The target was a bacterial transcriptional regulator of the XRE family, or possibly one domain of it: MMTTKISEIISKYRGDKSLRDFATDLSEKMPESISHQTIKNWEEGIKPQYYTILAIFITYDDWRGAFALEILRVLKPELYKPDPIKSA

The starting design was a 72-residue minibinder: SNMSPAELKARRKELKARHRELHGQALQVYDIMLKNDAMDDPVLRQRYAELKRRDNETIEKLRAVRAEEAAQ

Co-folded model of the target and the binder:
């Protein structure tokens, strides 16, 4: 059974991009590349690794950071509350 | 001034390793701050900021090396 929250978040930020273009955009400044198959696995219900998503979050100050924060809030809702002061 | 292809490759590998190390250290510090409700701790904040600064510098150096590799 696939989680709908993570799939919905990916759909929101990927829009009309291919899985490969989305993965390339996320990988730009990452020490390890994120493959398009990894994105597809997340869409199909495989839970993202927490530290992979945290790595994206700390890397980017743009939409990629916002994407990662939404995923983090699903993975660890008690740690990533909506209060931006606590996340700074 | 002009590095050989082998020298550029070696420099890129060195910078990639530095990037991986600095990014990993920054991630660990951020995770510690969040899990211990210590986002306002000035010592940890200063360490995180310095790690991020060095990591961003490494990313820019990686871009320069990759641009030179592409020009060859």
């Amino acid at each position: 059974m696939m989680t709908t929250k993570i799939s919905e978040i990916i759909s929101k930020y990927r829009g009309d991009k291919s899985l490969r273009d989305f993965a390339t955009d996320l990988s730009e400044k990452m020490p390890e590349s994120i493959s398009h198959q990894t994105i597809k696995n997340w869409e199909e219900g495989i839970k993202p690794q927490y530290y992979t998503i945290l790595a994206i979050f700390i890397t980017y100050d743009d939409w990629r950071g916002a994407f990662a924060l939404e995923i983090l809030r699903v993975l660890k809702p008690e740690l990533y509350k909506p209060d931006p002061i606590k996340s700074a | 001034s002009n590095m050989s292809p082998a020298e550029l490759k070696a420099r890129r590998k060195e910078l990639k390793a530095r990037h991986r190390e600095l990014h990993g250290q920054a991630l660990q510090v951020y995770d510690i701050m969040l899990k211990n409700d210590a986002m306002d701790d000035p010592v940890l904040r200063q360490r995180y900021a310095e790690l991020k600064r060095r990591d961003n510098e490494t990313i820019e150096k990686l871009r320069a090396v990759r641009a030179e590799e592409a020009a060859q």

The site combined a largely nonpolar helical surface, from target Tyr50 to Thr59, with a loop from Lys29 to Glu32 and a patch at Leu79 and Tyr80. The binder's first helix lay across it, with His19 and Arg20 at the loop, His23, Leu27, Tyr30, Asp31 and Lys35 along the helical surface, and Leu34 at the patch. Its second helix contributed Lys52, Ile59 and Arg63. The structures and binding effects described here, however plausible, were all predicted and never measured.

In the first round, the binder received isoleucine in place of His23 and glutamate in place of Arg63. It ranked far below the parent sequence, meaning the best design so far, and could not be placed reliably on the target. His23 had touched target Pro31, Ala55 and Ile58 while hydrogen bonding to Thr59 and the Ala55 backbone. Isoleucine cannot make those bonds, a possible cause, although the two mutations were not separated here.

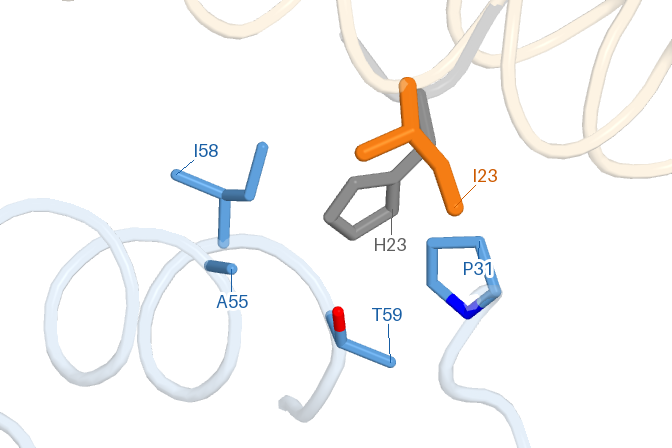
Isoleucine (orange) in place of binder His23 (gray), overlaid on the parent's pose, with target Pro31, Ala55, Ile58 and Thr59 in blue. Dashes in these pictures mark polar contacts in a single prediction; the text follows the consensus of the predictions, so the two can differ.

Round two put phenylalanine in place of Tyr30, and predicted binding was much weaker. The tyrosine had rested against target Leu54, Phe57 and Ile58, whereas the variant had no dependable binding position. Only a hydroxyl was removed, and it had shown no hydrogen bond to the target, so the contacts left this result unexplained.

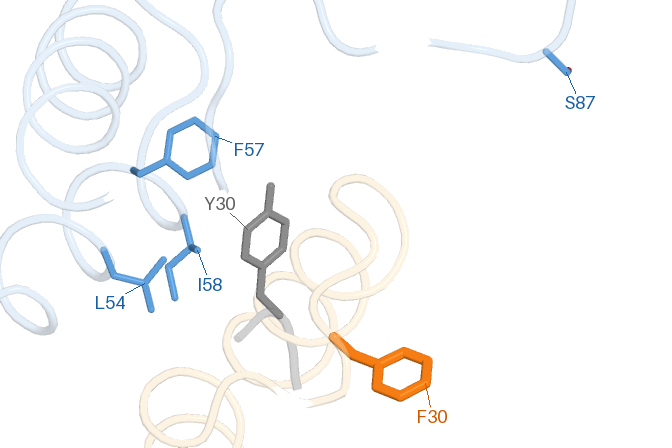
Phenylalanine in place of binder Tyr30, with target Leu54, Phe57, Ile58 and Ser87.

Next came tyrosine in place of Leu27 together with glutamine in place of Met39. The pair was predicted to impair binding severely, and no convincing complex emerged. Leu27 had nestled among target Tyr51, Leu54, Ala55 and Ile58, while Met39, in a binder loop, had no consistent partner. Crowding by the larger ring was plausible, but either mutation could have contributed.

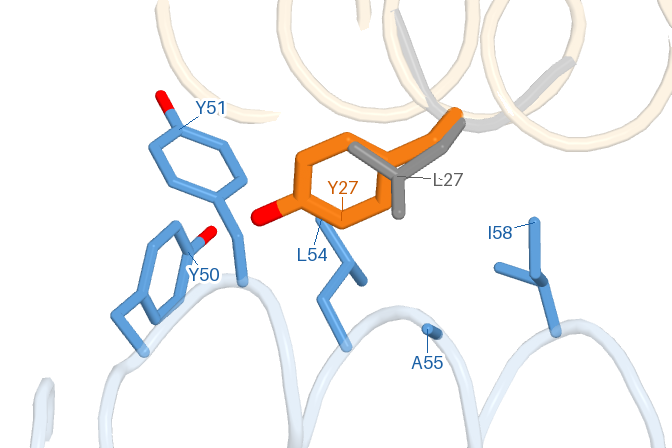
Tyrosine in place of binder Leu27, overlaid on the parent's pose, with target Tyr51, Leu54, Ala55 and Ile58.

With tyrosine in place of Arg20, the fourth round ranked far lower. Arginine had leaned on target Pro31 and formed a salt bridge with Glu32. Tyrosine still touched both, but without the charge pairing, and its broad, rigid ring may have suited this loop poorly.

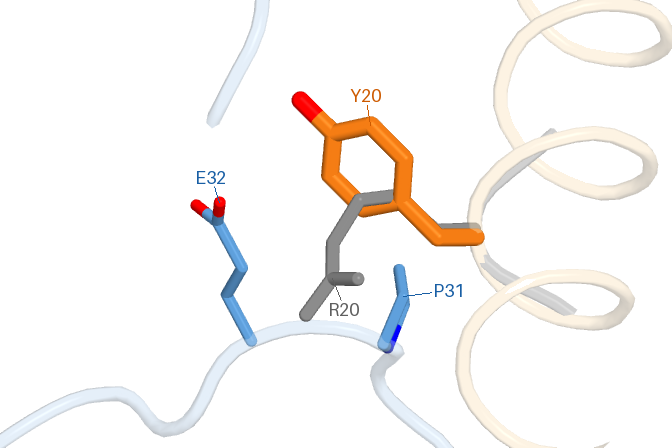
Tyrosine in place of binder Arg20, with target Pro31 and Glu32.

Round five combined lysine in place of His19 with tyrosine in place of Arg63, and predicted binding was far weaker. The new lysine kept histidine's hydrogen bond to the backbone of target Lys29, but lay against that residue instead of Pro31. Tyrosine only grazed the same target lysine. Losing the proline contact while bringing a new positive charge to this loop may have hurt, though neither mutation was tested alone.

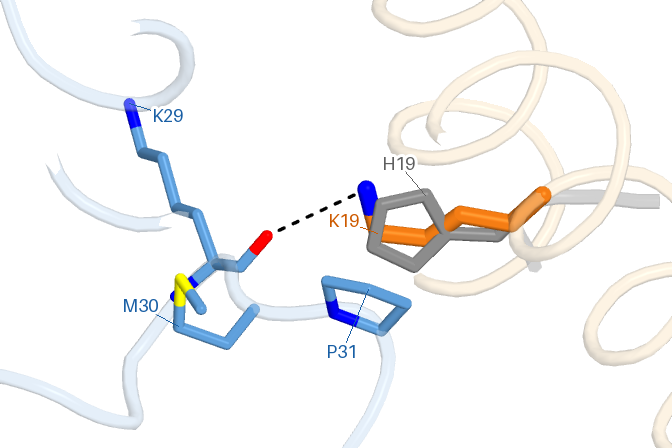
Lysine in place of binder His19, with target Lys29, Met30 and Pro31.

Methionine in place of Leu27, in round six, ranked much lower. Leucine's contacts with target Tyr51, Leu54, Ala55 and Ile58 gave way to an uncertain arrangement. Both side chains are nonpolar, which suggested that leucine's compact, branched shape mattered too.

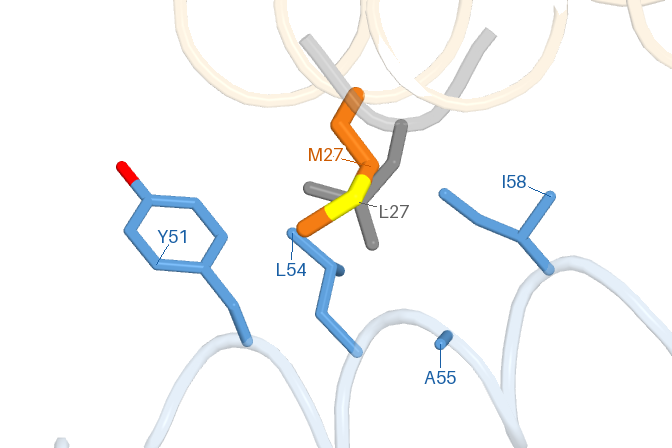
Methionine in place of binder Leu27, with target Tyr51, Leu54, Ala55 and Ile58.

The seventh round tried methionine in place of Leu34, which was predicted to impair binding greatly. Leucine had sat against target Leu79 and Tyr80, and the variant found no reliable fit. A longer, more flexible chain may have been harder to settle on that patch.

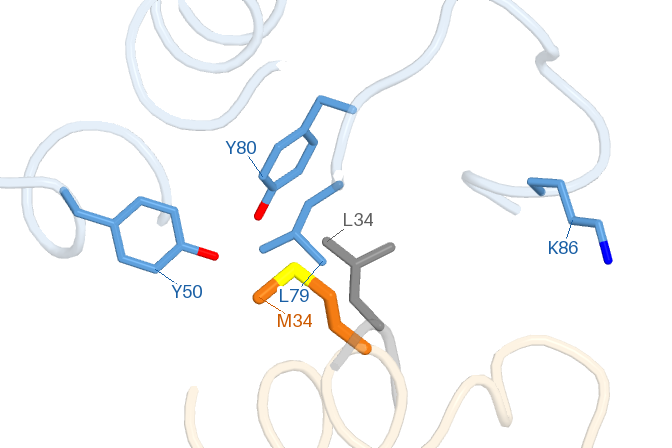
Methionine in place of binder Leu34, overlaid on the parent's pose, with target Tyr50, Leu79, Tyr80 and Lys86.

Round eight put glutamine in place of Arg63, and predicted binding was stronger. Arginine had held its positive charge close to that of target Lys29. Neutral glutamine only brushed target Glu28 and Lys29, and elsewhere binder His19 gained a contact with target Met30. Relief of repulsion was a reasonable inference. Glutamate and tyrosine had also removed this charge, but their companion mutations could have masked any benefit. Gln63 was carried forward in the new parent sequence.

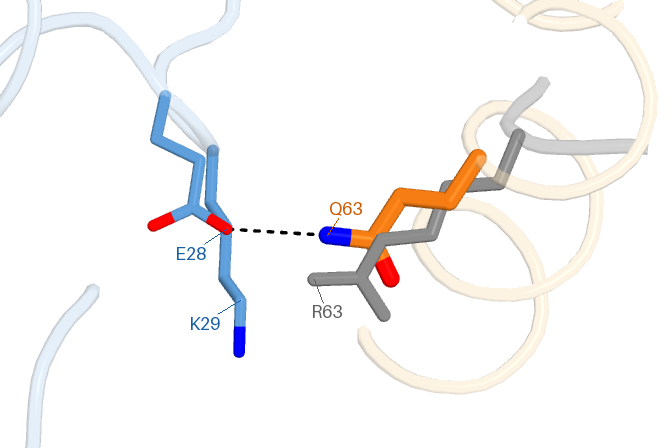
Glutamine in place of binder Arg63, with target Glu28 and Lys29.

That parent then received methionine in place of His19 and tyrosine in place of Arg20. The variant ranked far lower, with no trustworthy placement. His19 had hydrogen bonded to the backbone of target Lys29 and touched Met30 and Pro31, while Arg20 had paired with target Glu32. The replacements could reproduce neither that hydrogen bond nor the salt bridge. Since the tyrosine had already fared badly alone, methionine's share was unclear.

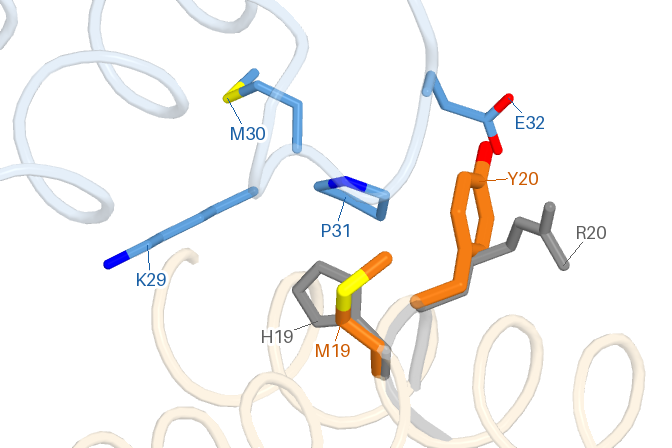
Methionine and tyrosine in place of binder His19 and Arg20, overlaid on the parent's pose, with target Lys29 through Glu32.

For round ten, the mutations were leucine in place of Ala26 and phenylalanine in place of Lys52. Predicted binding became much weaker, and the geometry of the complex was uncertain. Ala26 had just reached target Ile58, whose backbone accepted a hydrogen bond from binder Lys52. Loss of that bond, added bulk at either position, or both could have been responsible.

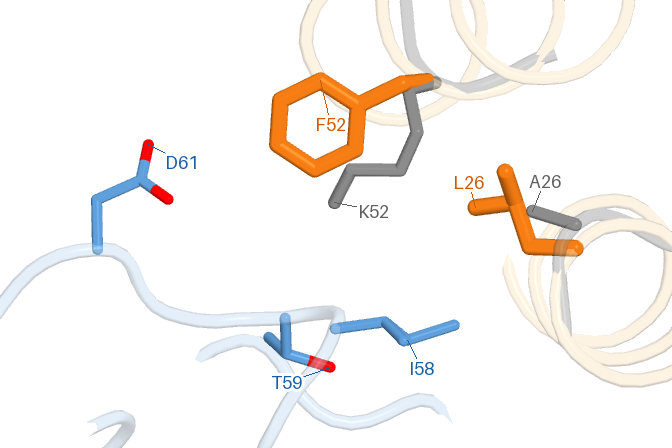
Leucine and phenylalanine in place of binder Ala26 and Lys52, overlaid on the parent's pose, with target Ile58, Thr59 and Asp61.

Leucine in place of Arg20 followed in round eleven and was predicted to impair binding sharply. In principle, leucine could have covered target Pro31 as arginine had, while giving up the salt bridge to Glu32. No credible complex emerged to show whether it did.

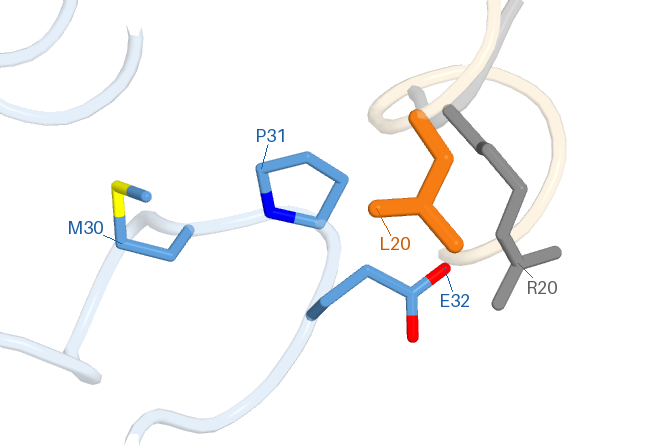
Leucine in place of binder Arg20, overlaid on the parent's pose, with target Met30, Pro31 and Glu32.

The twelfth round, with isoleucine in place of Met39, ranked far below the parent sequence. In that parent, the loop methionine had lightly touched target Ile85. Its replacement made no lasting target contact, and binder His19 lost its contact with target Met30. Branching near the backbone may have shifted the binder's loop, but such modest contact changes hardly explained so large a drop.

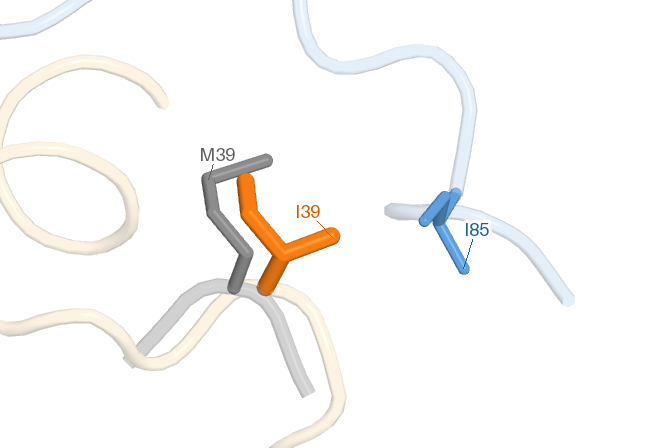
Isoleucine in place of binder Met39, with target Ile85.

Round thirteen put isoleucine in place of Arg20, and predicted binding was essentially unchanged. Isoleucine kept the contact with target Pro31 and lost the salt bridge to Glu32. That bridge therefore seemed dispensable, and its loss alone could not explain the tyrosine and leucine results. Side-chain shape against the proline may have made the difference. The parent sequence kept its arginine.

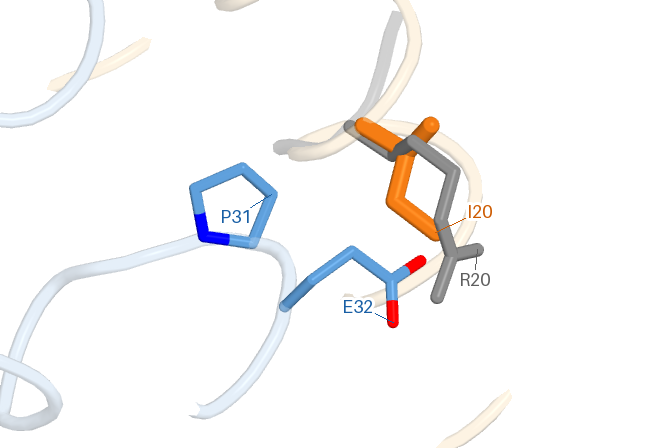
Isoleucine in place of binder Arg20, with target Pro31 and Glu32.

In round fourteen, isoleucine in place of His23 was the only mutation, and it ranked much lower. Histidine had fitted against target Pro31, Ala55 and Ile58 with a hydrogen bond to Thr59, and without it the binder's position became uncertain. This isolated a mutation from the first round and suggested that the spot favored a flat ring able to both pack and hydrogen bond.

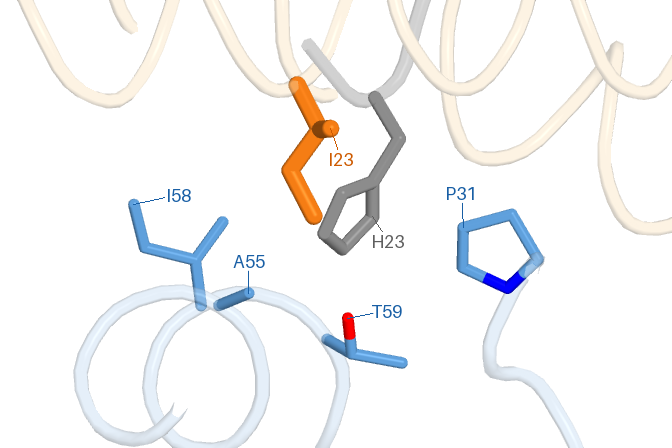
Isoleucine in place of binder His23, with target Pro31, Ala55, Ile58 and Thr59.

Lysine in place of Leu34, in round fifteen, made predicted binding far weaker. In this parent, leucine had rested on target Tyr80, while the variant had no well-defined bound arrangement. Lysine's charged tip is costly to pull away from water, which probably made it a poor partner for this nonpolar patch.

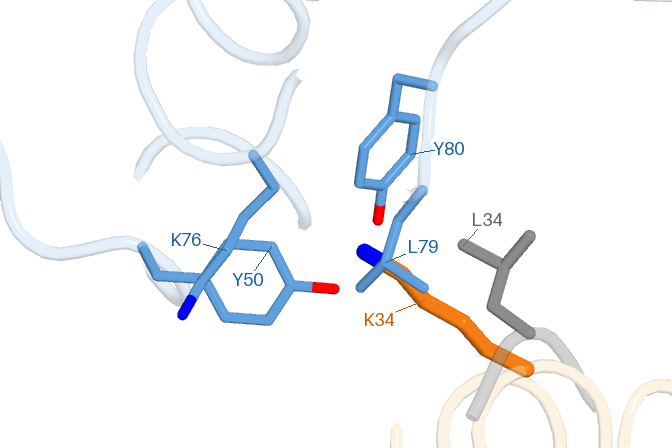
Lysine in place of binder Leu34, overlaid on the parent's pose, with target Tyr50, Lys76, Leu79 and Tyr80.

Round sixteen paired phenylalanine in place of Tyr30 with valine in place of Ile59. Together they were predicted to improve binding. Phenylalanine retained the contacts with target Leu54, Phe57 and Ile58 and added Ile85, while the smaller valine lay against target Lys29 as isoleucine had.

A ring without a hydroxyl might suit such nonpolar neighbors, yet the same mutation had ranked far lower on the starting design. Its effect apparently depended on binder Val59, Gln63 or both, and valine was never tested alone, so neither new mutation could take the credit. Both joined Gln63 in the parent sequence.

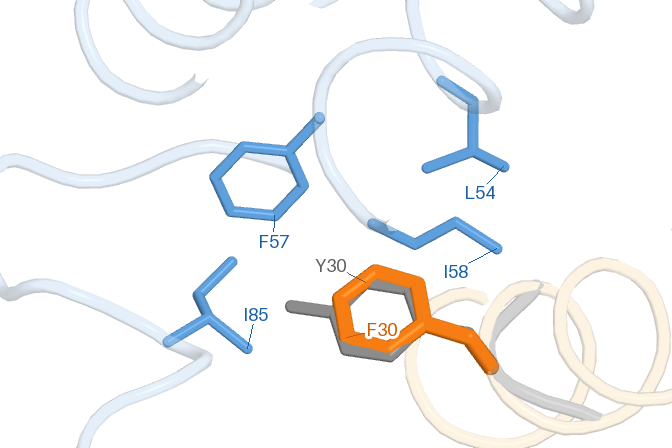
Phenylalanine in place of binder Tyr30, with target Leu54, Phe57, Ile58 and Ile85.

The next round introduced glutamate in place of Arg20 and isoleucine in place of Val59. This variant ranked far lower and could not be positioned with confidence. Arg20 had touched target Pro31 and paired with Glu32, so glutamate may have turned attraction into repulsion. Because of that accompanying change, the round could not reveal how much binder Val59 mattered at target Lys29.

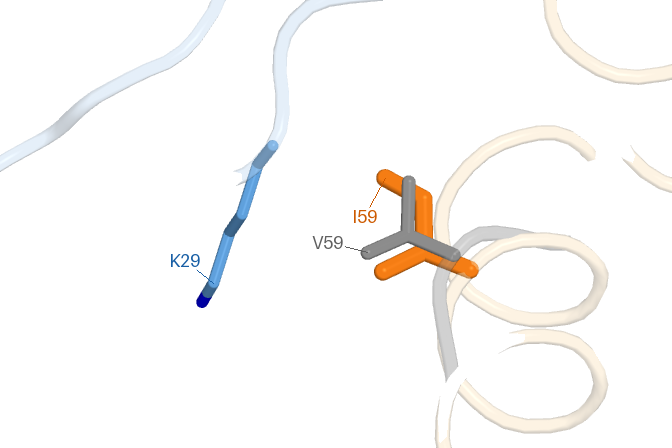
Isoleucine in place of binder Val59, overlaid on the parent's pose, with target Lys29.

Aspartate in place of His19 and arginine in place of Leu34, in round eighteen, were predicted to impair binding heavily, leaving no reliable complex. Aspartate probably could not reproduce histidine's bond to the target Lys29 backbone or its contacts with Met30 and Pro31. Arginine brought a charge where leucine had met target Leu79 and Tyr80. Either mismatch might have been enough.

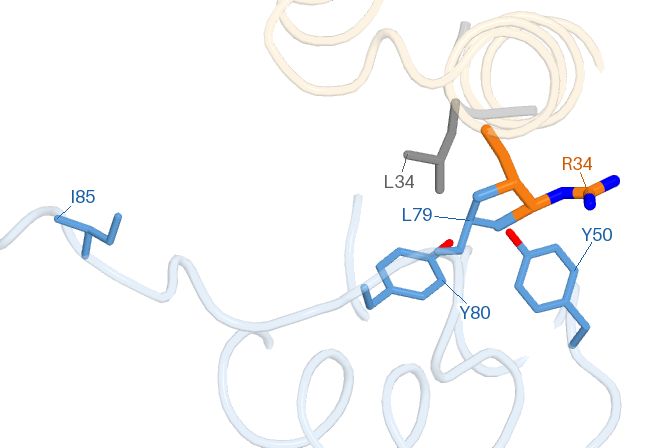
Arginine in place of binder Leu34, with target Tyr50, Leu79, Tyr80 and Ile85.

Round nineteen tested tyrosine in place of Leu27 by itself, and predicted binding was much weaker. Where leucine had fitted among target Tyr51, Leu54, Ala55 and Ile58, tyrosine gave no convincing arrangement. It thus needed no accompanying loop mutation to do harm. Taken with the methionine result, this suggested a space closely matched to leucine.

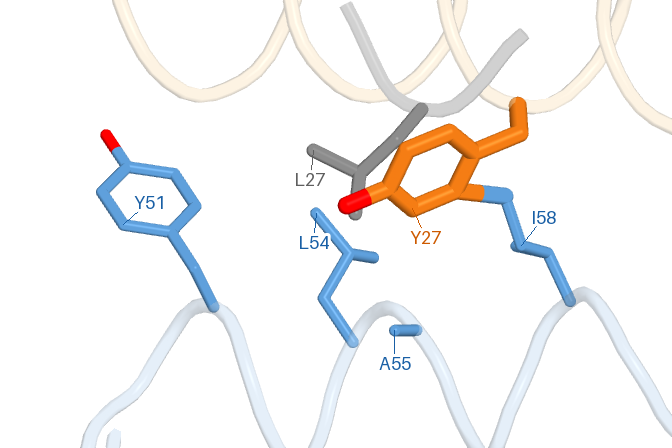
Tyrosine in place of binder Leu27, with target Tyr51, Leu54, Ala55 and Ile58.

The best design overall came from round sixteen, with phenylalanine in place of Tyr30, valine in place of Ile59 and glutamine in place of Arg63. It ranked far higher than the start, and its interface was predicted with confidence.

Its sequence was: SNMSPAELKARRKELKARHRELHGQALQVFDIMLKNDAMDDPVLRQRYAELKRRDNETVEKLQAVRAEEAAQ

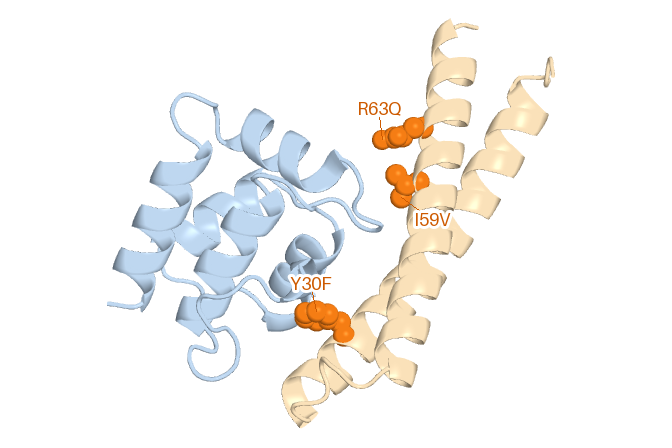
The whole final complex, with the target in pale blue, the binder in pale orange and the side chains that differ from the start as orange spheres.

What the predictions favored against this target was a helix with closely fitted nonpolar side chains. Binder Leu27 met the surface around target Leu54 and Ile58, and binder Leu34 met target Leu79 and Tyr80. Between them, position 30 carried an aromatic ring, with phenylalanine favored only in the company of Val59 and Gln63. Histidines at binder positions 19 and 23 combined packing with hydrogen bonds, the evidence being more direct for His23. Binder Asp31 hydrogen bonded to target Tyr50 and Tyr51, binder Lys35 to target Tyr51, and binder Lys52 to the target Ile58 backbone, although no round isolated their contributions.

Near the target's loop, the predictions favored neutral glutamine over arginine at binder position 63, and accepted arginine or isoleucine at position 20, but not leucine or tyrosine. They argued against isoleucine at 23, bulkier or more flexible side chains at 27, methionine or a positive charge at 34, isoleucine at 39, and probably like charges facing target Lys29 or Glu32. Even conservative mutations could greatly weaken predicted binding, so each was best judged within the sequence that would carry it.